# Reading a nanobody interface on an ester cyclase

The target is a protein from Chloroflexota annotated as an ester cyclase, and the sequence used here may be a single domain of it.

Target sequence: MSVEQNKTIVRRYLEEAVSKGSMSAIETYVSRDIVFTSPYTPQPINGIEGFKQMIGMLHTAFPDLKIHEEDALCEGNTVATRWFATGTHQGDFMGHKPSGRHFKISGQSIYRIKDGKIVEGWVNDDSLGMLQQLGIIPMSS

The binder is a nanobody of 113 residues.

Starting sequence: QVQLQESGGGLVQPGGSLRLSCAASGTGTLSNYVGWYRQAPGKERELVASILILDITVYAESVEGRFTISRDNVKNTLYLQMNSLKPEDTAMYYCRDLFYQSWGQGTQVTVSS

Structure prediction before any mutation:
């Protein structure tokens, strides 16, 4: 796969699988044997069903979730992205009832691509800031 | 699928203490994102305490300072230490895996004068 093909896979994954929450897009861009680490998965996820669970949880809480990709770099089969995410707290999130509040947080991810699919991923973002913006924890300190 | 099982409930006098436990059974593992809920008769189930991202603990205002949520990652067991119990704490207590969205069957806590 070329550098440009790998970047396109990740961009479409962020648009269709993550932002739109499309289960068919997950099957298109995510390996059945995905290993995935993020703030929203307390241990690494092994397998596509756990990945679908994570996306489902996020879209229940934030039906308008959107990832805004800002940069992408690729070396070999590894893509690094810089992005920010937005959403509105309209459903249950980790046991907290919807607040109606909005969030905007920055984040970065690294993805490994094999056979046109994401096989491994690592996400870090401003999860603390998100919890503060949603009012789940106080802003002071 | 994670099957959750609570224990440690019982009858206690006001001012007393109890410690609840929750463990996964079967082939599943309790995630690090966990919570305790309670439901009193005629009331909605409410979140009492949770462990979230960054190991941040969150408590309902009504129990803050009296209850402590903790987790033993080696034993894969969630705890709720309940001190200074009041009659208002009488409820069925449930553990929940906040990621896998699984629930326990509940354990009754009765605080009676």
């Amino acid at each position: 796969m070329s550098v440009e093909q790998n970047k396109t896979i990740v961009r479409r994954y962020l648009e269709e699988a993550v932002s739109k929450g499309s289960m068919s897009a997950i099957e298109t861009y995510v390996s059945r044997d995905i290993v995935f680490t993020s703030p929203y998965t307390p241990q690494p996820i092994n397998g596509i069903e756990g990945f679908k669970q994570m996306i489902g949880m996020l879209h229940t809480a934030f039906p308008d979730l959107k990832i805004h990709e800002e940069d992408a770099l690729c070396e070999g089969n590894t893509v690094a992205t810089r992005w920010f995410a937005t959403g509105t707290h309209q459903g249950d999130f980790m046991g907290h009832k919807p607040s109606g509040r909005h969030f905007k947080i920055s984040g970065q991810s690294i993805y490994r691509i094999k056979d046109g699919k994401i096989v491994e991923g690592w996400v870090n973002d401003d999860s603390l800031g998100m919890l503060q913006q949603l009012g789940i924890i106080p802003m002071s300190s | 699928q994670v099957q959750l099982q609570e224990s440690g409930g019982g009858l206690v006098q006001p001012g007393g203490s109890l410690r609840l436990s929750c463990a996964a059974s079967g082939t599943g593992t309790l995630s690090n994102y966990v919570g305790w809920y309670r439901q009193a008769p005629g009331k909605e189930r409410e979140l009492v305490a949770s462990i979230l991202i960054l190991d941040i603990t969150v408590y309902a205002e009504s129990v803050e300072g009296r209850f402590t949520i903790s987790r033993d990652n080696v034993k894969n067991t969630l705890y709720l230490q309940m001190n200074s119990l009041k009659p208002e704490d009488t409820a069925m207590y449930y553990c929940r895996d906040l990621f896998y969205q699984s629930w326990g069957q509940g354990t009754q806590v009765t605080v009676s004068s």

The site combines target loops (P39 to Q43, I45, M94 to H96, I136 and I137) with helical residues (Q53, M54, M57, S127, L128 and L131). Numbering is sequential along each chain and follows no antibody scheme. Every structure and binding outcome here is computed rather than measured. Each mutant is made from the running best, initially the starting design, and compared with it.

## T to V at position 29

The binder's T29, in CDR1, has no stable contact with the target. With V in its place, the binder is predicted to grip about as tightly as the running best does. V29 only grazes target Q43, and binder Y33 picks up target T41. This position probably lies too near the edge to contribute much, and the replacement is not kept.

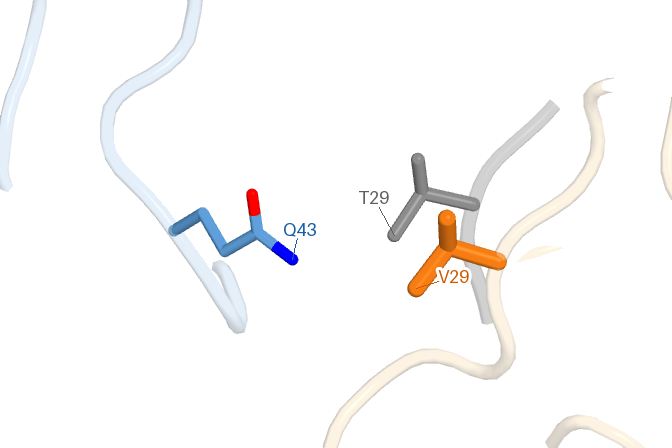
T to V at position 29 beside target Q43, with the old side chain gray, the new one orange and target residues blue. Only one of the repeated predictions is pictured each time, with dashes for its possible hydrogen bonds; the text follows the consensus of the predictions, so the two can differ.

## Y to F at position 100

The binder's Y100, in CDR3, lightly brushes target Q53. Removing its hydroxyl lowers predicted affinity. F100 rests against target T41 and Q53, but the pose shifts. Binder N32 gains hydrogen bonds to the target's P39 and Y40 backbone, while binder Y33 loses its bond to P39 and binder V58 leaves target H96. The rearrangement may cost more than it returns, so Y100 stays.

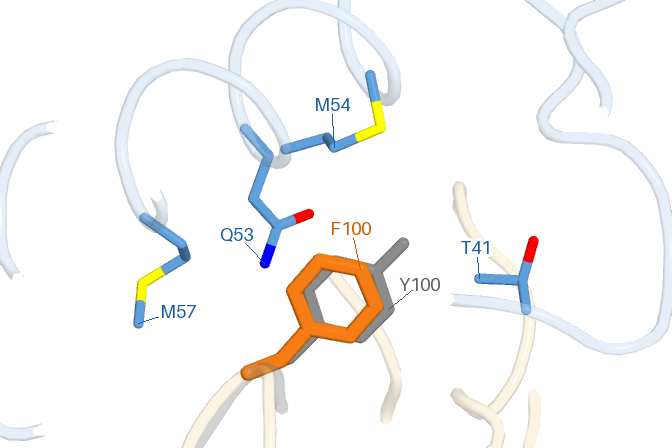
Y to F at position 100, with the old binder laid onto the new pose, near target T41, Q53, M54 and M57.

## I to H at position 53

The binder's I53, in CDR2, lies against target S127 and L131. Putting H here should make binding weaker. H53 keeps both neighbors and hydrogen bonds to the side chain and backbone of S127, while binder Y33 loses its bond to the target's P39 backbone. A polar ring must shed water to enter this largely greasy patch, and its new bonds may not repay that cost. I53 stays.

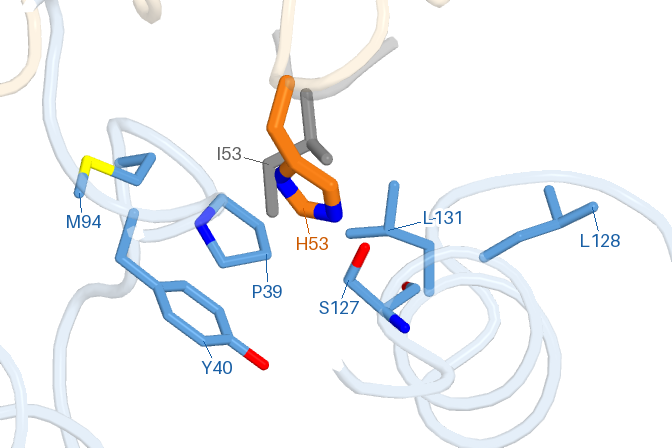
I to H at position 53 among target P39, Y40, M94, S127, L128 and L131.

## V to M at position 34

The binder's V34, in CDR1, makes no lasting target contact. Once it becomes M, the binder is expected to grip more tightly than the running best does. M34 makes no such contact either, but binder N32 gains a hydrogen bond to the target's P42 backbone, and binder Y33 meets target T41. The longer side chain may adjust CDR1 from behind. This mutant becomes the running best.

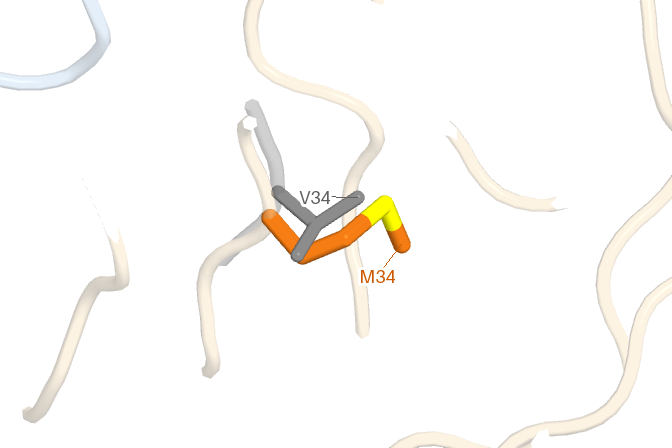
V to M at position 34, with no target residue close enough to draw.

## T to V at position 29, with M34 present

The binder's T29 still has no steady partner on the target. On this background, V lowers predicted affinity. V29 skims target P42, and binder N32 trades its bond to P42 for bonds to the target's P39 and Y40 backbone. Binder S31 leaves P42, and binder Y33 loses its bond to P39. The replacement's effect apparently depends on how the rest of CDR1 sits, and T29 stays.

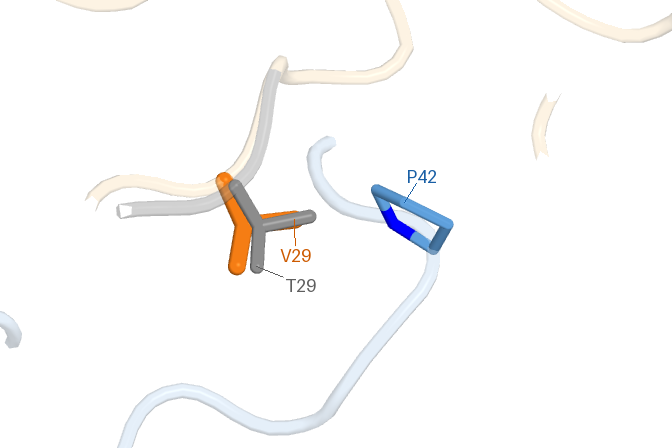
T to V at position 29 near target P42, with the old binder laid onto the new pose.

## I to H at position 53, with M34 present

The binder's I53 now nestles against target Y40, M94 and S127. Introducing H should again weaken binding. H53 hydrogen bonds to S127 but gives up Y40 and M94, and binder Y33 loses target T41 and P42. Both backgrounds suggest that nonpolar packing is worth more here than a bond to the serine. I53 is retained.

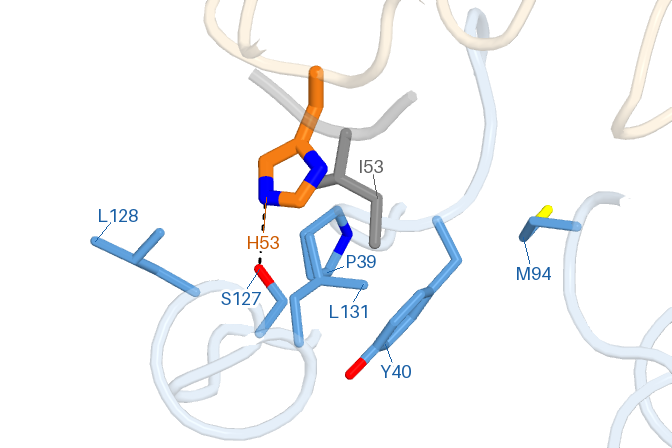
I to H at position 53 on the M34 background, among target P39, Y40, M94, S127, L128 and L131.

## F to L at position 99

The binder's F99, in CDR3, contacts target Y40, T41, P42, Q53, M54 and M57, and forms a backbone hydrogen bond with Q53. With L here, the binder is predicted to grip far more loosely than the running best does. Of those partners, L99 keeps only Y40. Leucine is hydrophobic too, but it probably lacks the reach and flat face needed to fill this space. F99 stays.

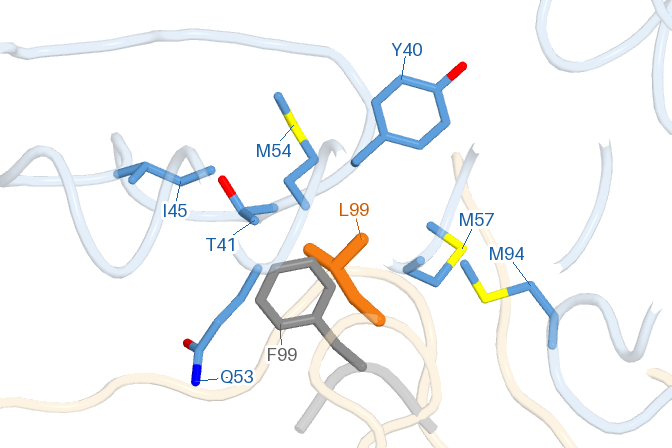
F to L at position 99 among target Y40, T41, I45, Q53, M54, M57 and M94.

## L to R at position 52

The binder's L52, in CDR2, leans on target M94. Changing it to R sharply lowers predicted affinity. R52 leaves M94 and hydrogen bonds to target H96 and the G95 backbone. The pose shifts, and binder N32 and Y33 lose their bonds to the backbone of target P42 and P39. Losing the nonpolar contact and displacing CDR1 likely outweigh the new bonds, so L52 stays.

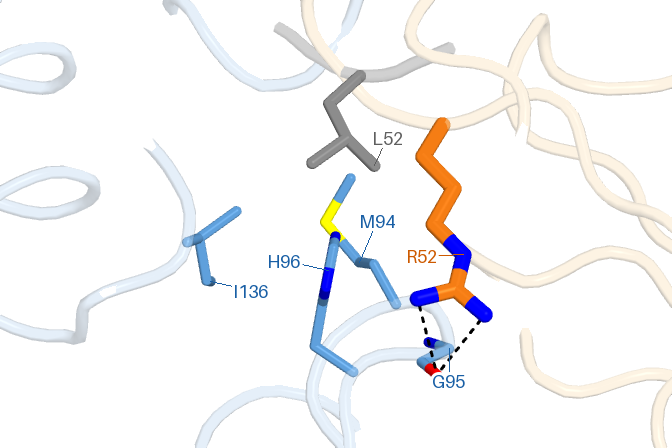
L to R at position 52 near target M94, G95, H96 and I136.

## V to Y at position 58

The binder's V58, in CDR2, sits against target H96. A Y here should make binding much weaker. Y58 still touches H96, but the pose moves, breaking the hydrogen bonds from binder N32 and Y33 to the target backbone. The ring may be too bulky for the original arrangement, and the replacement is dropped.

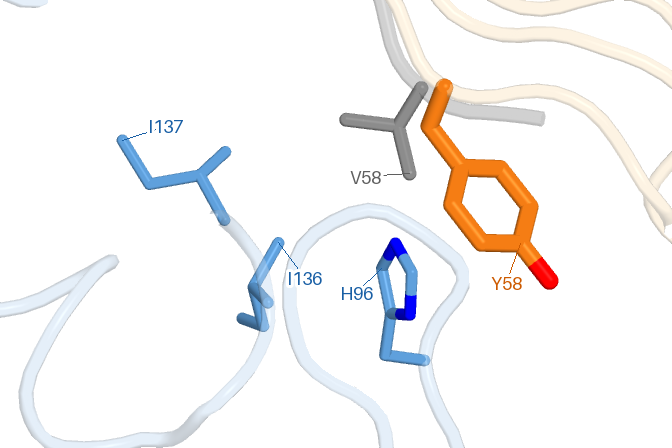
V to Y at position 58 near target H96, I136 and I137.

## F to R at position 99

The binder's F99 occupies the space lined by target Y40, T41, P42, Q53, M54 and M57. Once R replaces it, the binder is expected to grip far more loosely than the running best does. No reliable pose emerges, so the new contacts are unknown. A charged, flexible side chain is plausibly a poor substitute for a ring among methionines. F99 remains.

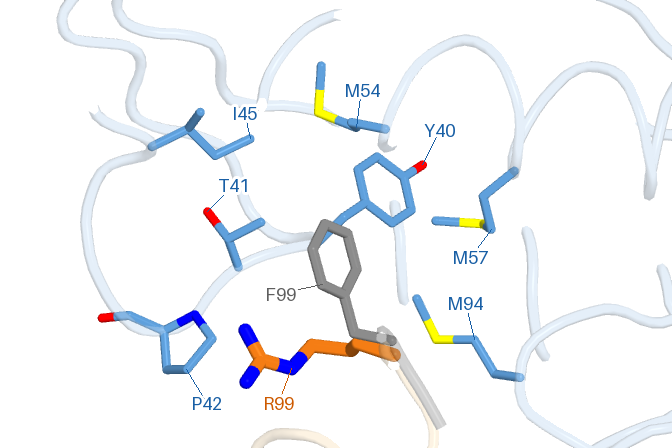
F to R at position 99, with target Y40, T41, P42, I45, M54, M57 and M94.

## L to S at position 52

The binder's L52 provides a nonpolar contact with target M94. Shortening it to S greatly lowers predicted affinity, and the model cannot place the binder with confidence. Since both a small polar residue and a long charged one fare badly, this position probably needs hydrophobic bulk. L52 is kept.

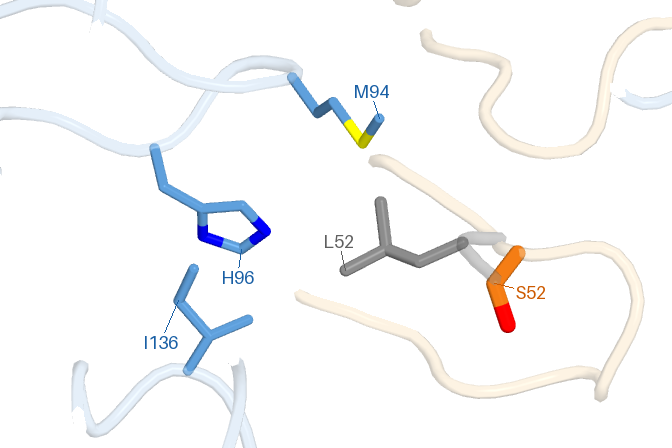
L to S at position 52, with target M94, H96 and I136.

## S to L at position 50

The binder's S50, in CDR2, only just reaches target H96. An L here should make binding much weaker. There is no trustworthy pose to inspect, so crowding near H96 is only a guess at the cause. A light contact need not mean spare room, and S50 stays.

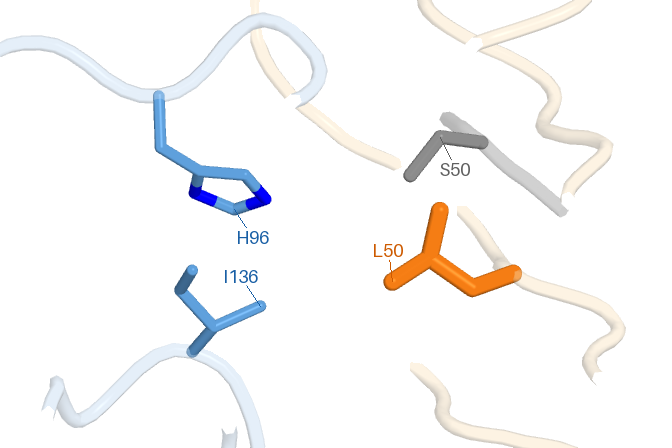
S to L at position 50, with target H96 and I136.

## I to L at position 53

The binder's I53 touches target Y40, M94 and S127. With L, the binder is predicted to grip about as tightly as the running best does. L53 keeps Y40 and M94 and exchanges S127 for target L131. Set beside the histidine mutants, this suggests that aliphatic character matters more than exact branching. The running best is unchanged.

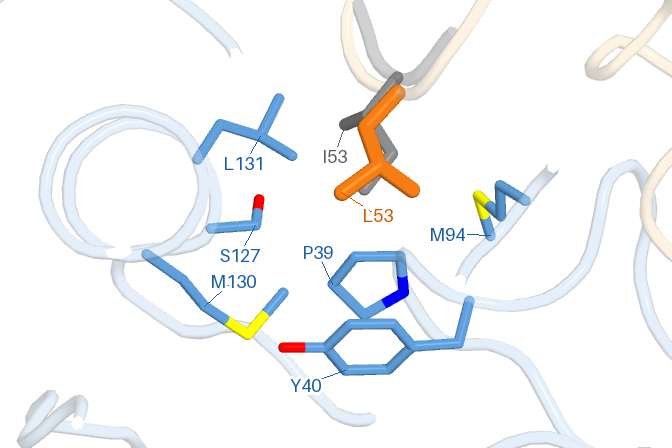
I to L at position 53 among target P39, Y40, M94, S127, M130 and L131.

## N to F at position 32

The binder's N32, in CDR1, touches target P42 and hydrogen bonds to its backbone. Replacing it with F raises predicted affinity. F32 spreads along target P39, Y40, T41 and P42, and its backbone bonds to that of Y40. Binder Y33 loses its bond to P39, but it and binder L52 gain target L131, while binder I53 gains target L128. Aromatic rings pack well against prolines, which may explain the benefit. This mutant becomes the running best.

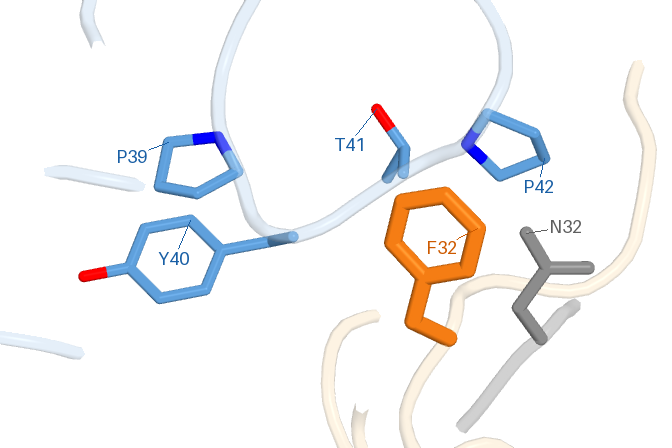
N to F at position 32 alongside target P39, Y40, T41 and P42.

## F to I at position 32

The binder's F32 covers the target loop from P39 to P42 and shares a backbone hydrogen bond with Y40. Substituting I should make binding far weaker. I32 reaches only P42 and lacks that bond. Binder Y33, F99 and Y100 also lose target L131, I45 and T41, respectively. Hydrophobicity alone seems insufficient, and the ring's breadth probably matters. F32 stays.

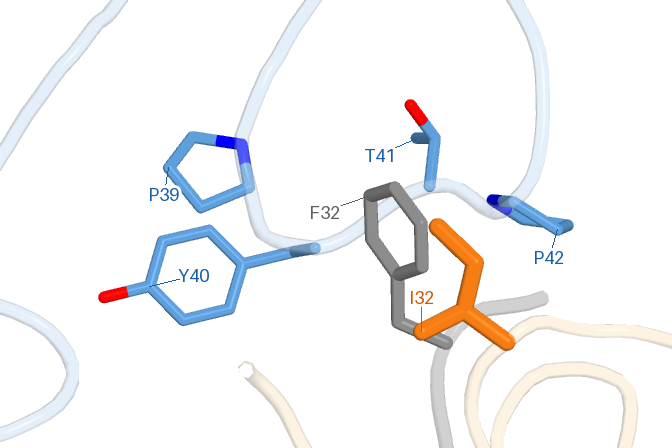
F to I at position 32 alongside target P39, Y40, T41 and P42.

## L to M at position 30

The binder's L30, in CDR1, makes glancing contact with target P42. With M here, the binder is expected to grip more tightly than the running best does. M30 touches P42 just as lightly, so the contacts do not explain the gain. The replacement is kept.

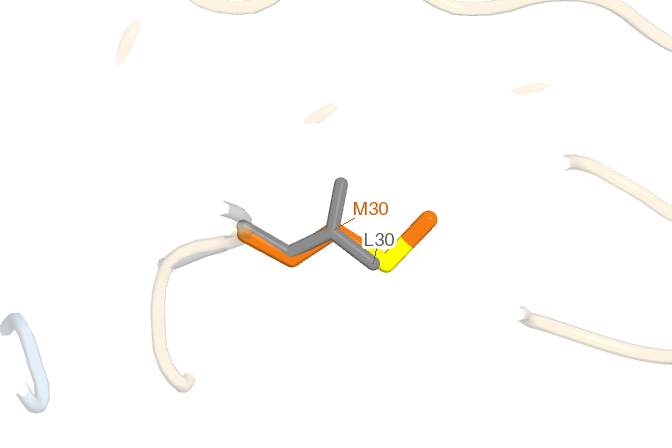
L to M at position 30, with no target residue close enough to draw.

## The resulting design

The best design overall carries V to M at position 34, N to F at position 32 and L to M at position 30, all in CDR1. It is predicted to bind far better than the starting design, and its interface is modelled with confidence.

Final sequence: QVQLQESGGGLVQPGGSLRLSCAASGTGTMSFYMGWYRQAPGKERELVASILILDITVYAESVEGRFTISRDNVKNTLYLQMNSLKPEDTAMYYCRDLFYQSWGQGTQVTVSS

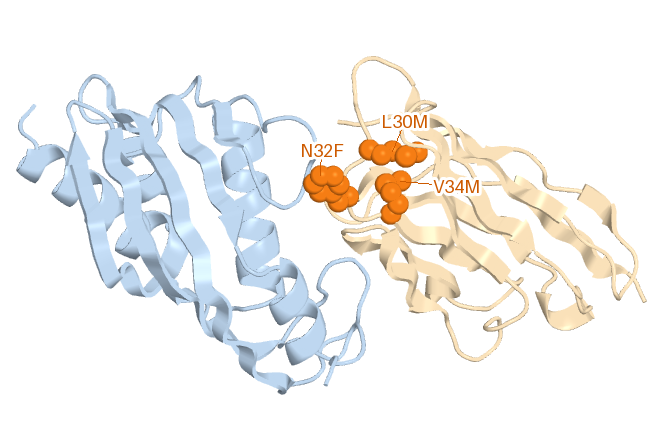
The whole final complex, with the target pale blue, the binder pale orange and side chains that differ from the start as orange spheres.

## What this target wants from a binder

The predictions favor aromatic rings on both sides of the target's P39 to P42 loop. Binder F32 lies along that loop, while F99 reaches from target Y40 and T41 to I45, M54, M57 and M94. Aliphatic substitutes fare much worse at both positions. Binder Y33 bridges target Y40, M94 and L131, and Y is preferred to F at position 100, beside target T41 and Q53.

In CDR2, the predictions favor L at position 52 and I or L at position 53, which in the final design face the target helix bearing L131. Near target H96, they favor compact residues: S50, which ends up hydrogen bonded to it, and V58. Methionines at binder positions 30 and 34 help with little or no direct contact.

The changes to avoid, on these predictions, are added bulk beside target H96, a charge at binder position 99, and polar side chains at binder positions 52 and 53, even when they make new hydrogen bonds.